Reviewing a minibinder against a Flavobacteriales glyoxalase

The target was a Flavobacteriales protein annotated as a glyoxalase, possibly just one domain of it. Its site was mostly helical, with hydrophobic side chains set among polar and charged ones.

Target sequence: MTNKERPKINVSNRREVHLELEMFQNKVLRPILKMQHDIILKTFHNHIEKSSIKWTKLNQIKKIKCINDELSKNLQIKHLIIGLIVGHLNDLELDQYLRNTKEYNKRIIQMTKQRIQSTINF

Starting binder, 87 residues: SPVLDQVFKELEKISLPAAVVILNAFMDDFVNNKLVDAAIEEKDPKKALKKLFKIVEKKASKEQKDALERKFQANGGSAQALLESLQ

Computed backbone of the complex, before any changes:
């Protein structure tokens, strides 16, 4: 095969997948997360308010851990957050998302953690 | 690494929780590591940060350290700017 860009056949498949993930993350997912900033925060804090978590009694570091734990372990809030983001994808973006949902969901959740944690008063 | 040392010197200029947010952004599940739990119970924030630095040096992959250093330098070598860039 004489692919001009030499897809770096074995290495470029990994690099092309990695580049594709980074481009989708930065050009599609992150703008949606930024647009949904207030909704994400309201949704997370409503979830906390309805839980047994004593949020106002947590110091700042415990709040950071709580955000991490809830978005890692609680399927209800995870799926709700993922749905908020995925619902803004157009048809082509959705097709791309569906080809690698596991990795894109991981990226959505990681960016959501960072976004909420960055709002804690320091 | 000299750049990583500069990162930790800059992290001393912000609150310990803010430093934890930065480190957690570059190391998966940093805040849930038991060594991190022990380090943040240190009453002296400077001692706590030194313990966190040792954990980063020992446990972080080269790729994680490189990403942190690149983002730090891209933000002018400022911990506060790095924190703000996470939004």
């Amino acid at each position: 095969m004489t692919n001009k860009e030499r897809p770096k056949i074995n290495v470029s498949n990994r690099r092309e997948v990695h580049l594709e993930l980074e481009m989708f993350q930065n050009k599609v997912l992150r703008p949606i997360l930024k647009m949904q900033h207030d909704i994400i925060l309201k949704t997370f804090h409503n979830h906390i308010e309805k839980s047994s978590i004593k949020w106002t009694k947590l110091n700042q570091i415990k709040k950071i851990k709580c955000i991490n734990d809830e978005l890692s372990k609680n399927l209800q809030i995870k799926h709700l957050i993922i749905g908020l983001i995925v619902g803004h994808l157009n048809d082509l973006e959705l097709d791309q998302y569906l080809r690698n949902t596991k990795e894109y969901n991981k990226r959505i959740i990681q960016m959501t953690k960072q976004r909420i944690q960055s709002t804690i008063n320091f | 690494s000299p750049v990583l040392d500069q990162v930790f010197k800059e992290l001393e200029k912000i609150s310990l929780p803010a430093a934890v947010v930065i480190l957690n952004a570059f190391m998966d599940d940093f805040v849930n590591n038991k060594l991190v739990d022990a380090a943040i119970e240190e009453k002296d924030p400077k001692k706590a940060l030194k313990k966190l630095f040792k954990i980063v040096e020992k446990k972080a992959s080269k790729e994680q350290k490189d990403a942190l250093e690149r983002k730090f330098q891209a933000n002018g070598g400022s911990a506060q700017a790095l924190l703000e860039s996470l939004q």

The site took in the target's helical stretches from Gln60 to Ser72 and Gln110 to Ser118, along with Phe122 in a loop. The binder met it mainly with its second and third helices. All structures and binding effects here were computed, and none was measured. Each mutant was built on the running best and compared with it.

The first mutation put asparagine in place of the binder's Pro17, which rested against the target's Gln60, Ile61 and Phe122. With asparagine introduced, predicted binding was far looser. No reliable bound arrangement emerged, so there were no contacts to explain the loss, and proline stayed.

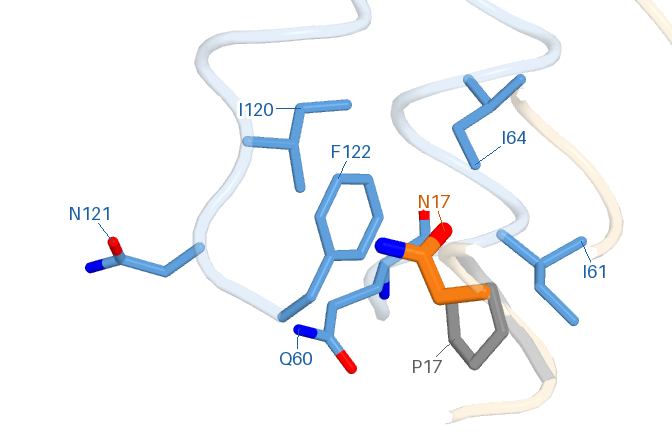
Asparagine in place of Pro17, laid onto the earlier pose near Gln60, Ile61 and Phe122, with the old side chain gray, the new one orange and target residues blue. Here and below, any dashes link polar atoms that lie close in one sampled model; some don't hold up in repeat predictions, and the text doesn't count them.

Methionine in place of the binder's Leu16 altered a contact with the target's Ile61. This variant brought no predicted gain or loss and was set aside. Methionine made no lasting contact with the target, which suggested that the leucine contact contributed little.

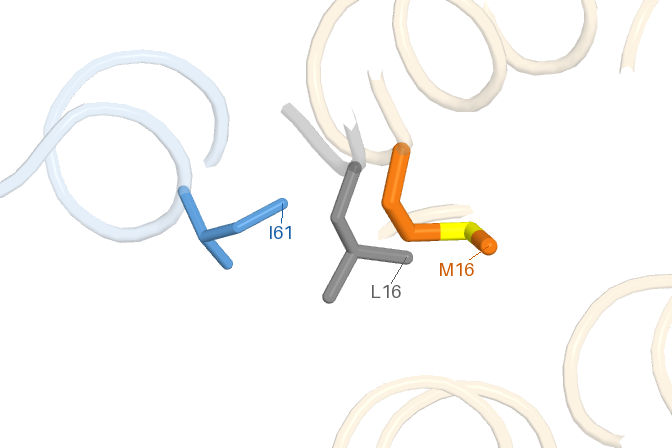
Methionine in place of Leu16, beside the target's Ile61.

Glutamate in place of the binder's Asp29 lengthened a side chain that hydrogen-bonded to the target's Asn68. The binder was predicted to engage the target much as before. Glutamate formed a hydrogen bond to the target's Ser72 and a salt bridge with Lys113, apparently an even trade, so aspartate remained.

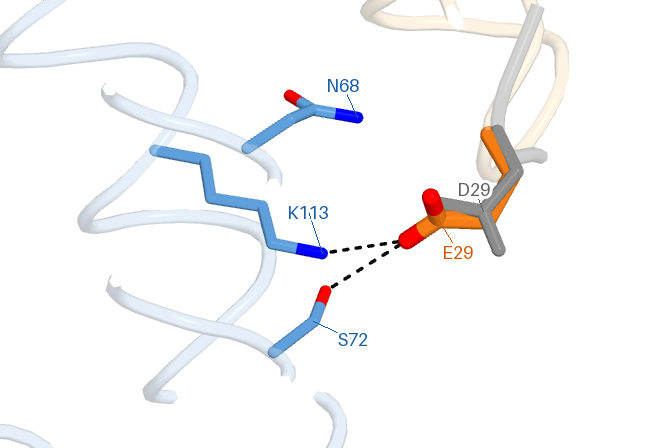
Glutamate in place of Asp29, with the target's Asn68, Ser72 and Lys113.

Glutamine went in place of the binder's Asn32, a hydrogen-bond partner of the target's Asp69. Predicted binding became far tighter, and this mutant became the running best. The longer amide bonded to the target's Gln110 instead. The binder's Asp29 gained a salt bridge with the target's Lys113, while its Val36 and Ala39 settled against the target's Lys65 and Ile61. Its Asn24 and Asp29 gave up their earlier hydrogen bonds. The extra reach probably let the third helix sit more favorably across the site.

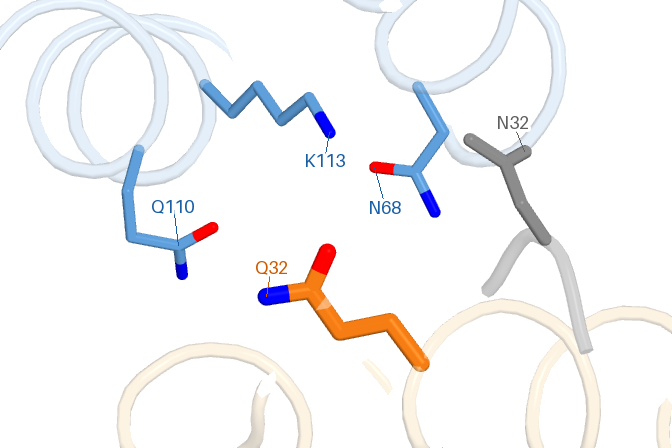
Glutamine in place of Asn32, with the old binder laid onto the new pose near the target's Asn68, Gln110 and Lys113.

Leucine was tried in place of the binder's Asn24, which by then only grazed the target's Ile64, Asn68, Gln110 and Gln117. The variant was a keeper, predicted to bind better, and took over as the running best. Leucine itself only brushed the target's Ile64 and Gln117. However, the binder's Asn33 and Val36 picked up the target's Asn68, and its Ile40 reached the target's Lys62, although Val20 lost a contact. Replacing an amide that lacked partners with a helix-friendly hydrophobe may have helped indirectly.

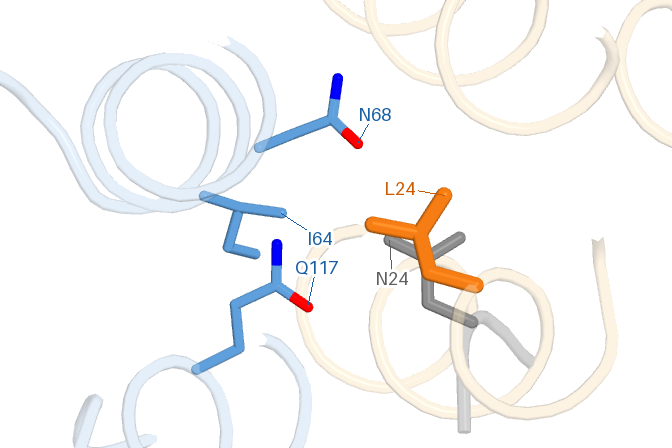
Leucine in place of Asn24, near the target's Ile64, Asn68 and Gln117.

Next came lysine in place of that Leu24, with its faint contacts to the target's Ile64 and Gln117. The binder was now predicted to bind far less readily, so leucine stayed. Lysine hydrogen-bonded to the target's Gln114 and Gln117, but the binder's Gln32 lost its bond to the target's Lys113, and its Asn33 and Val36 left the target's Asn68. The new bonds seemed to come at the expense of the third helix's fit.

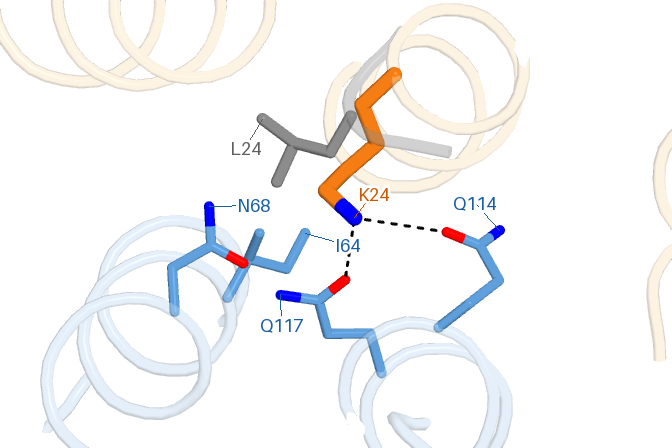
Lysine in place of Leu24, with the target's Ile64, Asn68, Gln114 and Gln117.

Glutamine in place of the binder's Val36 changed a residue lying against the target's Lys65 and Asn68. What followed was far looser predicted binding, and valine was retained. Glutamine kept both neighbors and added a hydrogen bond to Asn68. The binder's Asn33 lost its own bond to that residue, however, and its Asp37 lost a salt bridge with the target's Lys65. A compact nonpolar side chain probably left these polar pairs undisturbed.

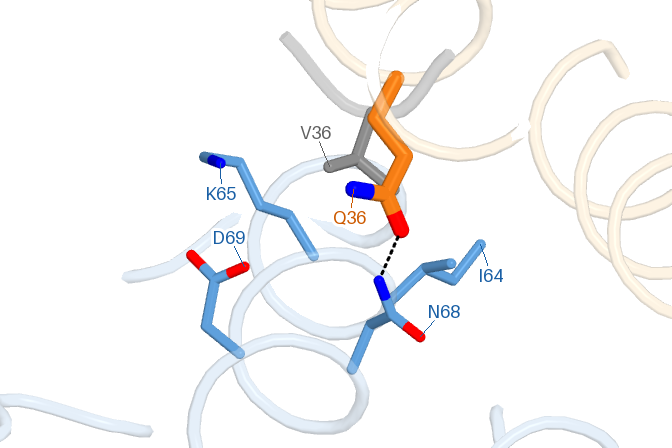
Glutamine in place of Val36, near the target's Lys65, Asn68 and Asp69.

Threonine was placed at the binder's Gln32, which in the running best hydrogen-bonded to the target's Gln110 and Lys113. This variant was predicted to bind worse and was dropped. Threonine only skimmed the target's Asn68, and the binder's Asp37 again lost its salt bridge. Like the original asparagine, threonine was probably too short to reach glutamine's partners.

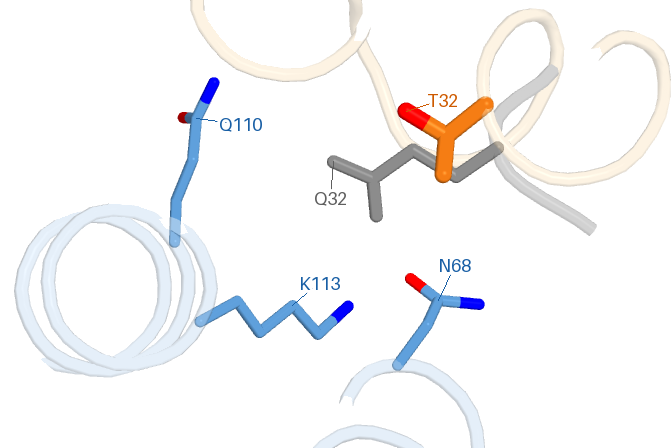
Threonine in place of Gln32, with the target's Asn68, Gln110 and Lys113.

Phenylalanine in place of the binder's Val21 enlarged a residue touching the target's Ile64, Gln117 and Phe122. The binder was predicted to bind more readily, making this the running best. The ring left Ile64 and spread across the target's Gln114, Gln117, Ser118 and Phe122. The binder's Gln87 also met that Phe122, and its Glu63 gained a hydrogen bond to the target's His18. A broad aromatic face probably covered this patch more fully than valine could.

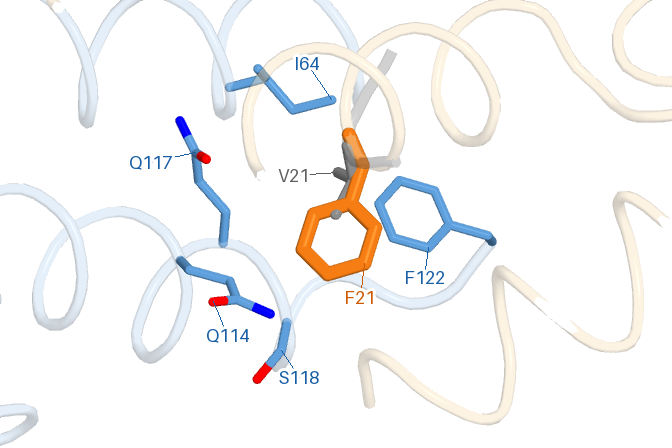
Phenylalanine in place of Val21, among the target's Ile64, Gln114, Gln117, Ser118 and Phe122.

Alanine in place of the binder's Pro17 trimmed the side chain facing the target's Gln60, Ile61 and Phe122. Predicted binding held steady, and the running best was unchanged. Alanine still touched Gln60 and Phe122, though not Ile61, so the proline ring appeared dispensable.

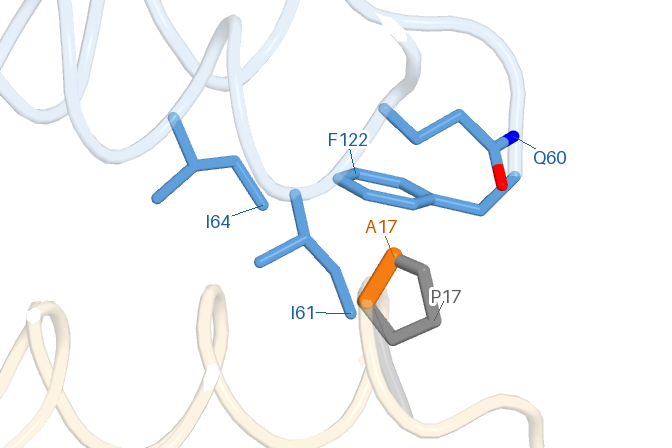
Alanine in place of Pro17, near the target's Gln60, Ile61 and Phe122.

Lysine in place of the binder's Phe21 removed the ring from the target's Gln114, Gln117, Ser118 and Phe122. The variant was expected to bind worse and was discarded. Lysine touched only Ser118 and Phe122, and the binder's Leu83 also came away from the target's Phe122. A narrow, charged chain was probably a poor substitute for the flat ring, despite new hydrogen bonds elsewhere.

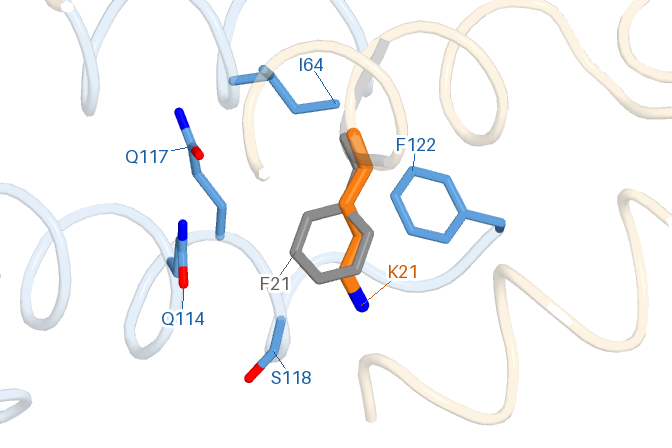
Lysine in place of Phe21, with the target's Gln114, Gln117, Ser118 and Phe122.

Methionine in place of the binder's Leu16, which still touched the target's Ile61, was then tried on the newer running best. The binder was predicted to bind as before, and leucine stayed. Methionine again found no stable partner, supporting a minor role for this position.

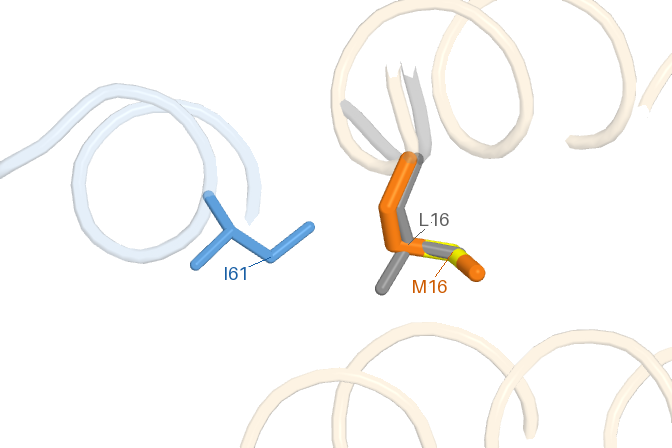
Methionine in place of Leu16, next to the target's Ile61.

Glutamine in place of the binder's Phe21 offered an uncharged polar group to the patch formed by the target's Gln114, Gln117, Ser118 and Phe122. Predicted binding turned far looser, so phenylalanine was kept. Glutamine retained only Gln117 and Phe122. The binder's Leu83 lost the target's Phe122, and its Gln87 lost a hydrogen bond to the backbone of the target's Ser118. Taken with valine and lysine, this suggested a need for nonpolar bulk, which may also have held the binder's C-terminal end against the target.

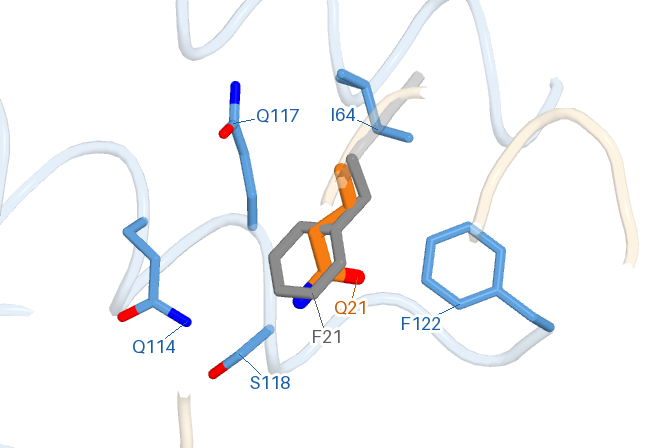
Glutamine in place of Phe21, with the target's Gln114, Gln117, Ser118 and Phe122.

Phenylalanine in place of the binder's Pro17 brought a larger ring to the target's Gln60, Ile61 and Phe122. This variant was dropped, with worse predicted binding. It kept those neighbors and added the target's Ile64 and Ile120, but the binder's Gln87 lost its bond to the target's Ser118 backbone. The ring may have crowded the site even while touching more of it.

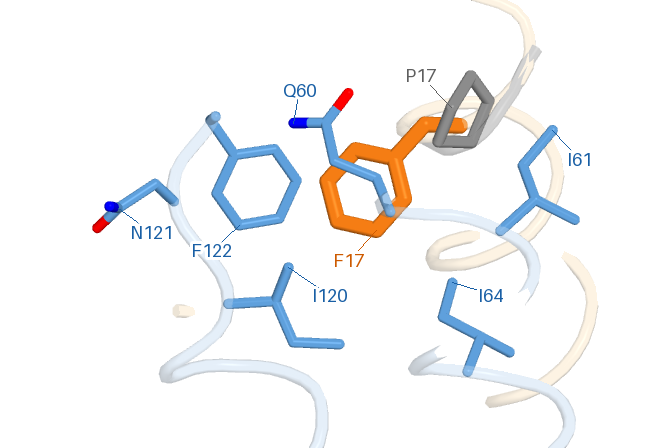
Phenylalanine in place of Pro17, among the target's Gln60, Ile61, Ile64, Ile120 and Phe122.

Asparagine went in place of the binder's Lys59, a fourth-helix residue with no persistent target contact. The binder was expected to bind as it had, and the mutation was not kept. Asparagine likewise stayed clear of the target. The bond from the binder's Glu63 to the target's His18 disappeared at no evident cost, suggesting that it mattered little.

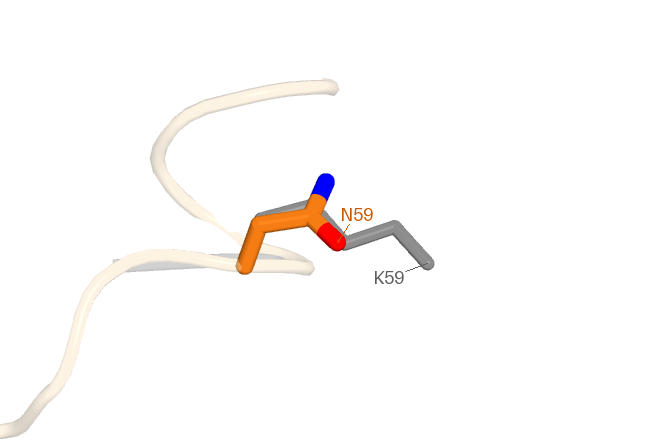
Asparagine in place of Lys59, with no target residue close enough to be drawn.

Arginine in place of the binder's Gln32 changed the hydrogen-bond partner of the target's Gln110 and Lys113. With arginine there, predicted binding loosened, and glutamine remained. Arginine lay against Gln110 without bonding to it. The binder's Asp29 lost a bond to the target's Ser72, and its Asn33 and Val36 lost the target's Asn68. Reach alone was apparently insufficient, and a bulky positive group probably sat poorly near the target's Lys113.

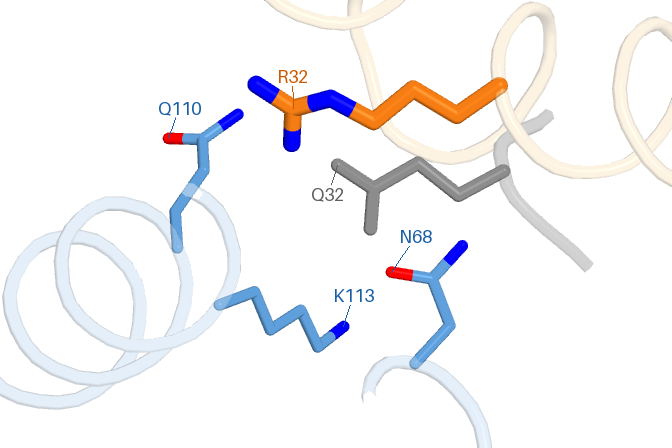
Arginine in place of Gln32, with the target's Asn68, Gln110 and Lys113.

Lysine in place of the binder's Ala18 extended a residue touching the target's Phe122. The variant showed neither gain nor loss in predicted binding and was not carried forward. Lysine maintained that contact, perhaps through its hydrocarbon stem. The binder's Leu83 and Gln87 each lost a contact, so those losses alone could not account for the outcomes at position 21.

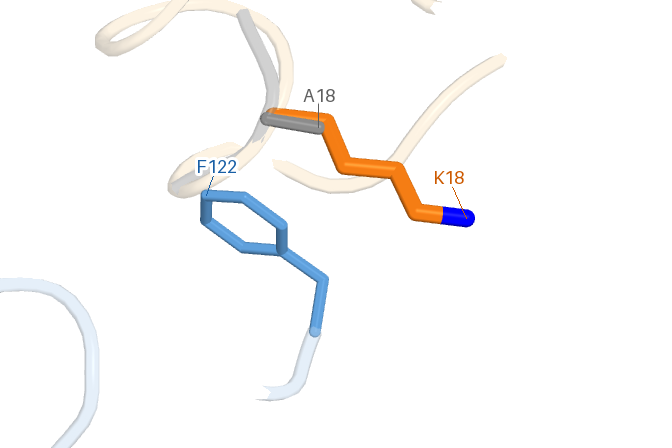
Lysine in place of Ala18, beside the target's Phe122.

Glutamate in place of the binder's Asn33 put a charge where an amide had hydrogen-bonded to the target's Asn68. The binder was now predicted to bind far less readily, and asparagine stayed. Glutamate formed a salt bridge with the target's Lys73, and the binder shifted on the site. Its Asp29, Gln32 and Val36 lost their contacts with the target's Ser72, Gln110 and Asn68, respectively. The new pairing probably drew the third helix out of position.

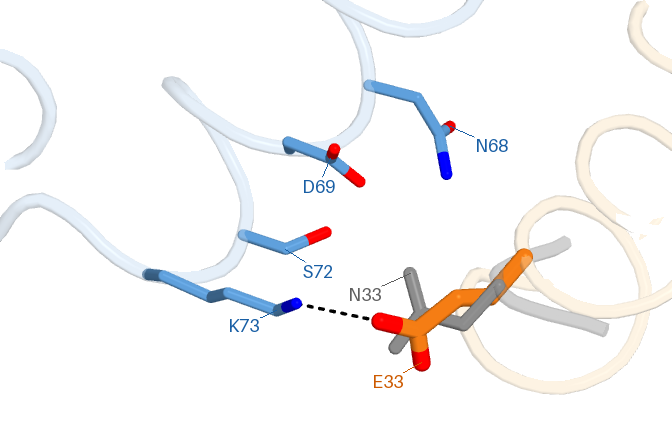
Glutamate in place of Asn33, near the target's Asn68, Asp69, Ser72 and Lys73.

Glutamate in place of the binder's Pro17 set an acid beside the target's Gln60, Ile61 and Phe122. Predicted binding stayed level, leaving the running best as it was. Glutamate preserved all of proline's neighbors. Its acceptance showed that polarity alone could not explain the result with asparagine, which had been tested on the starting design.

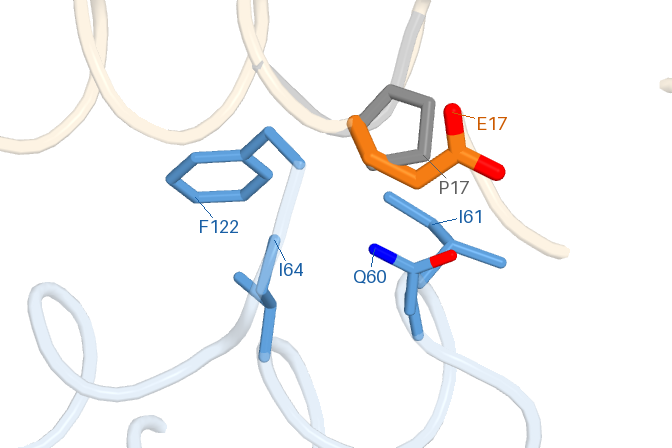
Glutamate in place of Pro17, with the target's Gln60, Ile61, Ile64 and Phe122.

The best design overall carried glutamine in place of Asn32, leucine in place of Asn24 and phenylalanine in place of Val21. It was predicted to bind far better than the starting design, and its interface was modelled with confidence.

Final binder: SPVLDQVFKELEKISLPAAVFILLAFMDDFVQNKLVDAAIEEKDPKKALKKLFKIVEKKASKEQKDALERKFQANGGSAQALLESLQ

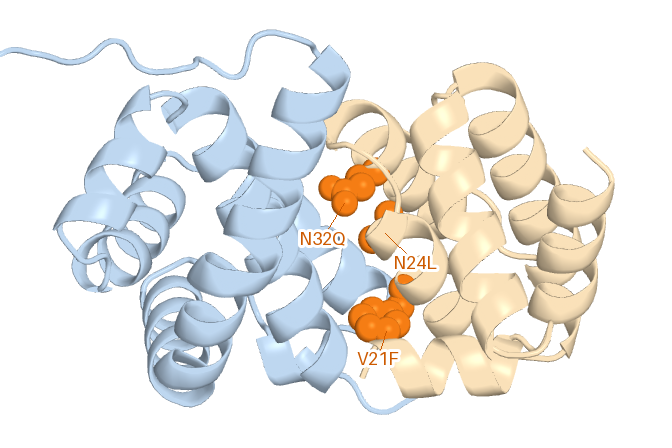
The whole final complex, with the target pale blue, the binder pale orange and side chains that differ from the start as orange spheres.

For this target, the predictions favored an aromatic side chain at binder position 21, covering the target's Gln114, Gln117, Ser118 and Phe122. They also favored glutamine at binder position 32, a neutral amide long enough to reach the target's Gln110 and Lys113. Around the target's Asn68 and Lys65, they preferred the binder's neutral Asn33 and compact Val36, with its Asp37 supplying a salt bridge. Leucine did best at binder position 24 despite little direct contact. Binder positions 16, 17, 18 and 29 accepted some substitutions without benefit, as did position 59, away from the interface.

The predictions argued against lysine or glutamine at binder position 21, shorter or positive side chains at 32, lysine at 24, glutamate at 33, glutamine at 36, and asparagine or phenylalanine at 17. Above all, they favored preserving the fit of the third helix, since an added hydrogen bond or salt bridge repeatedly came with weaker predicted binding when the contacts around it were lost.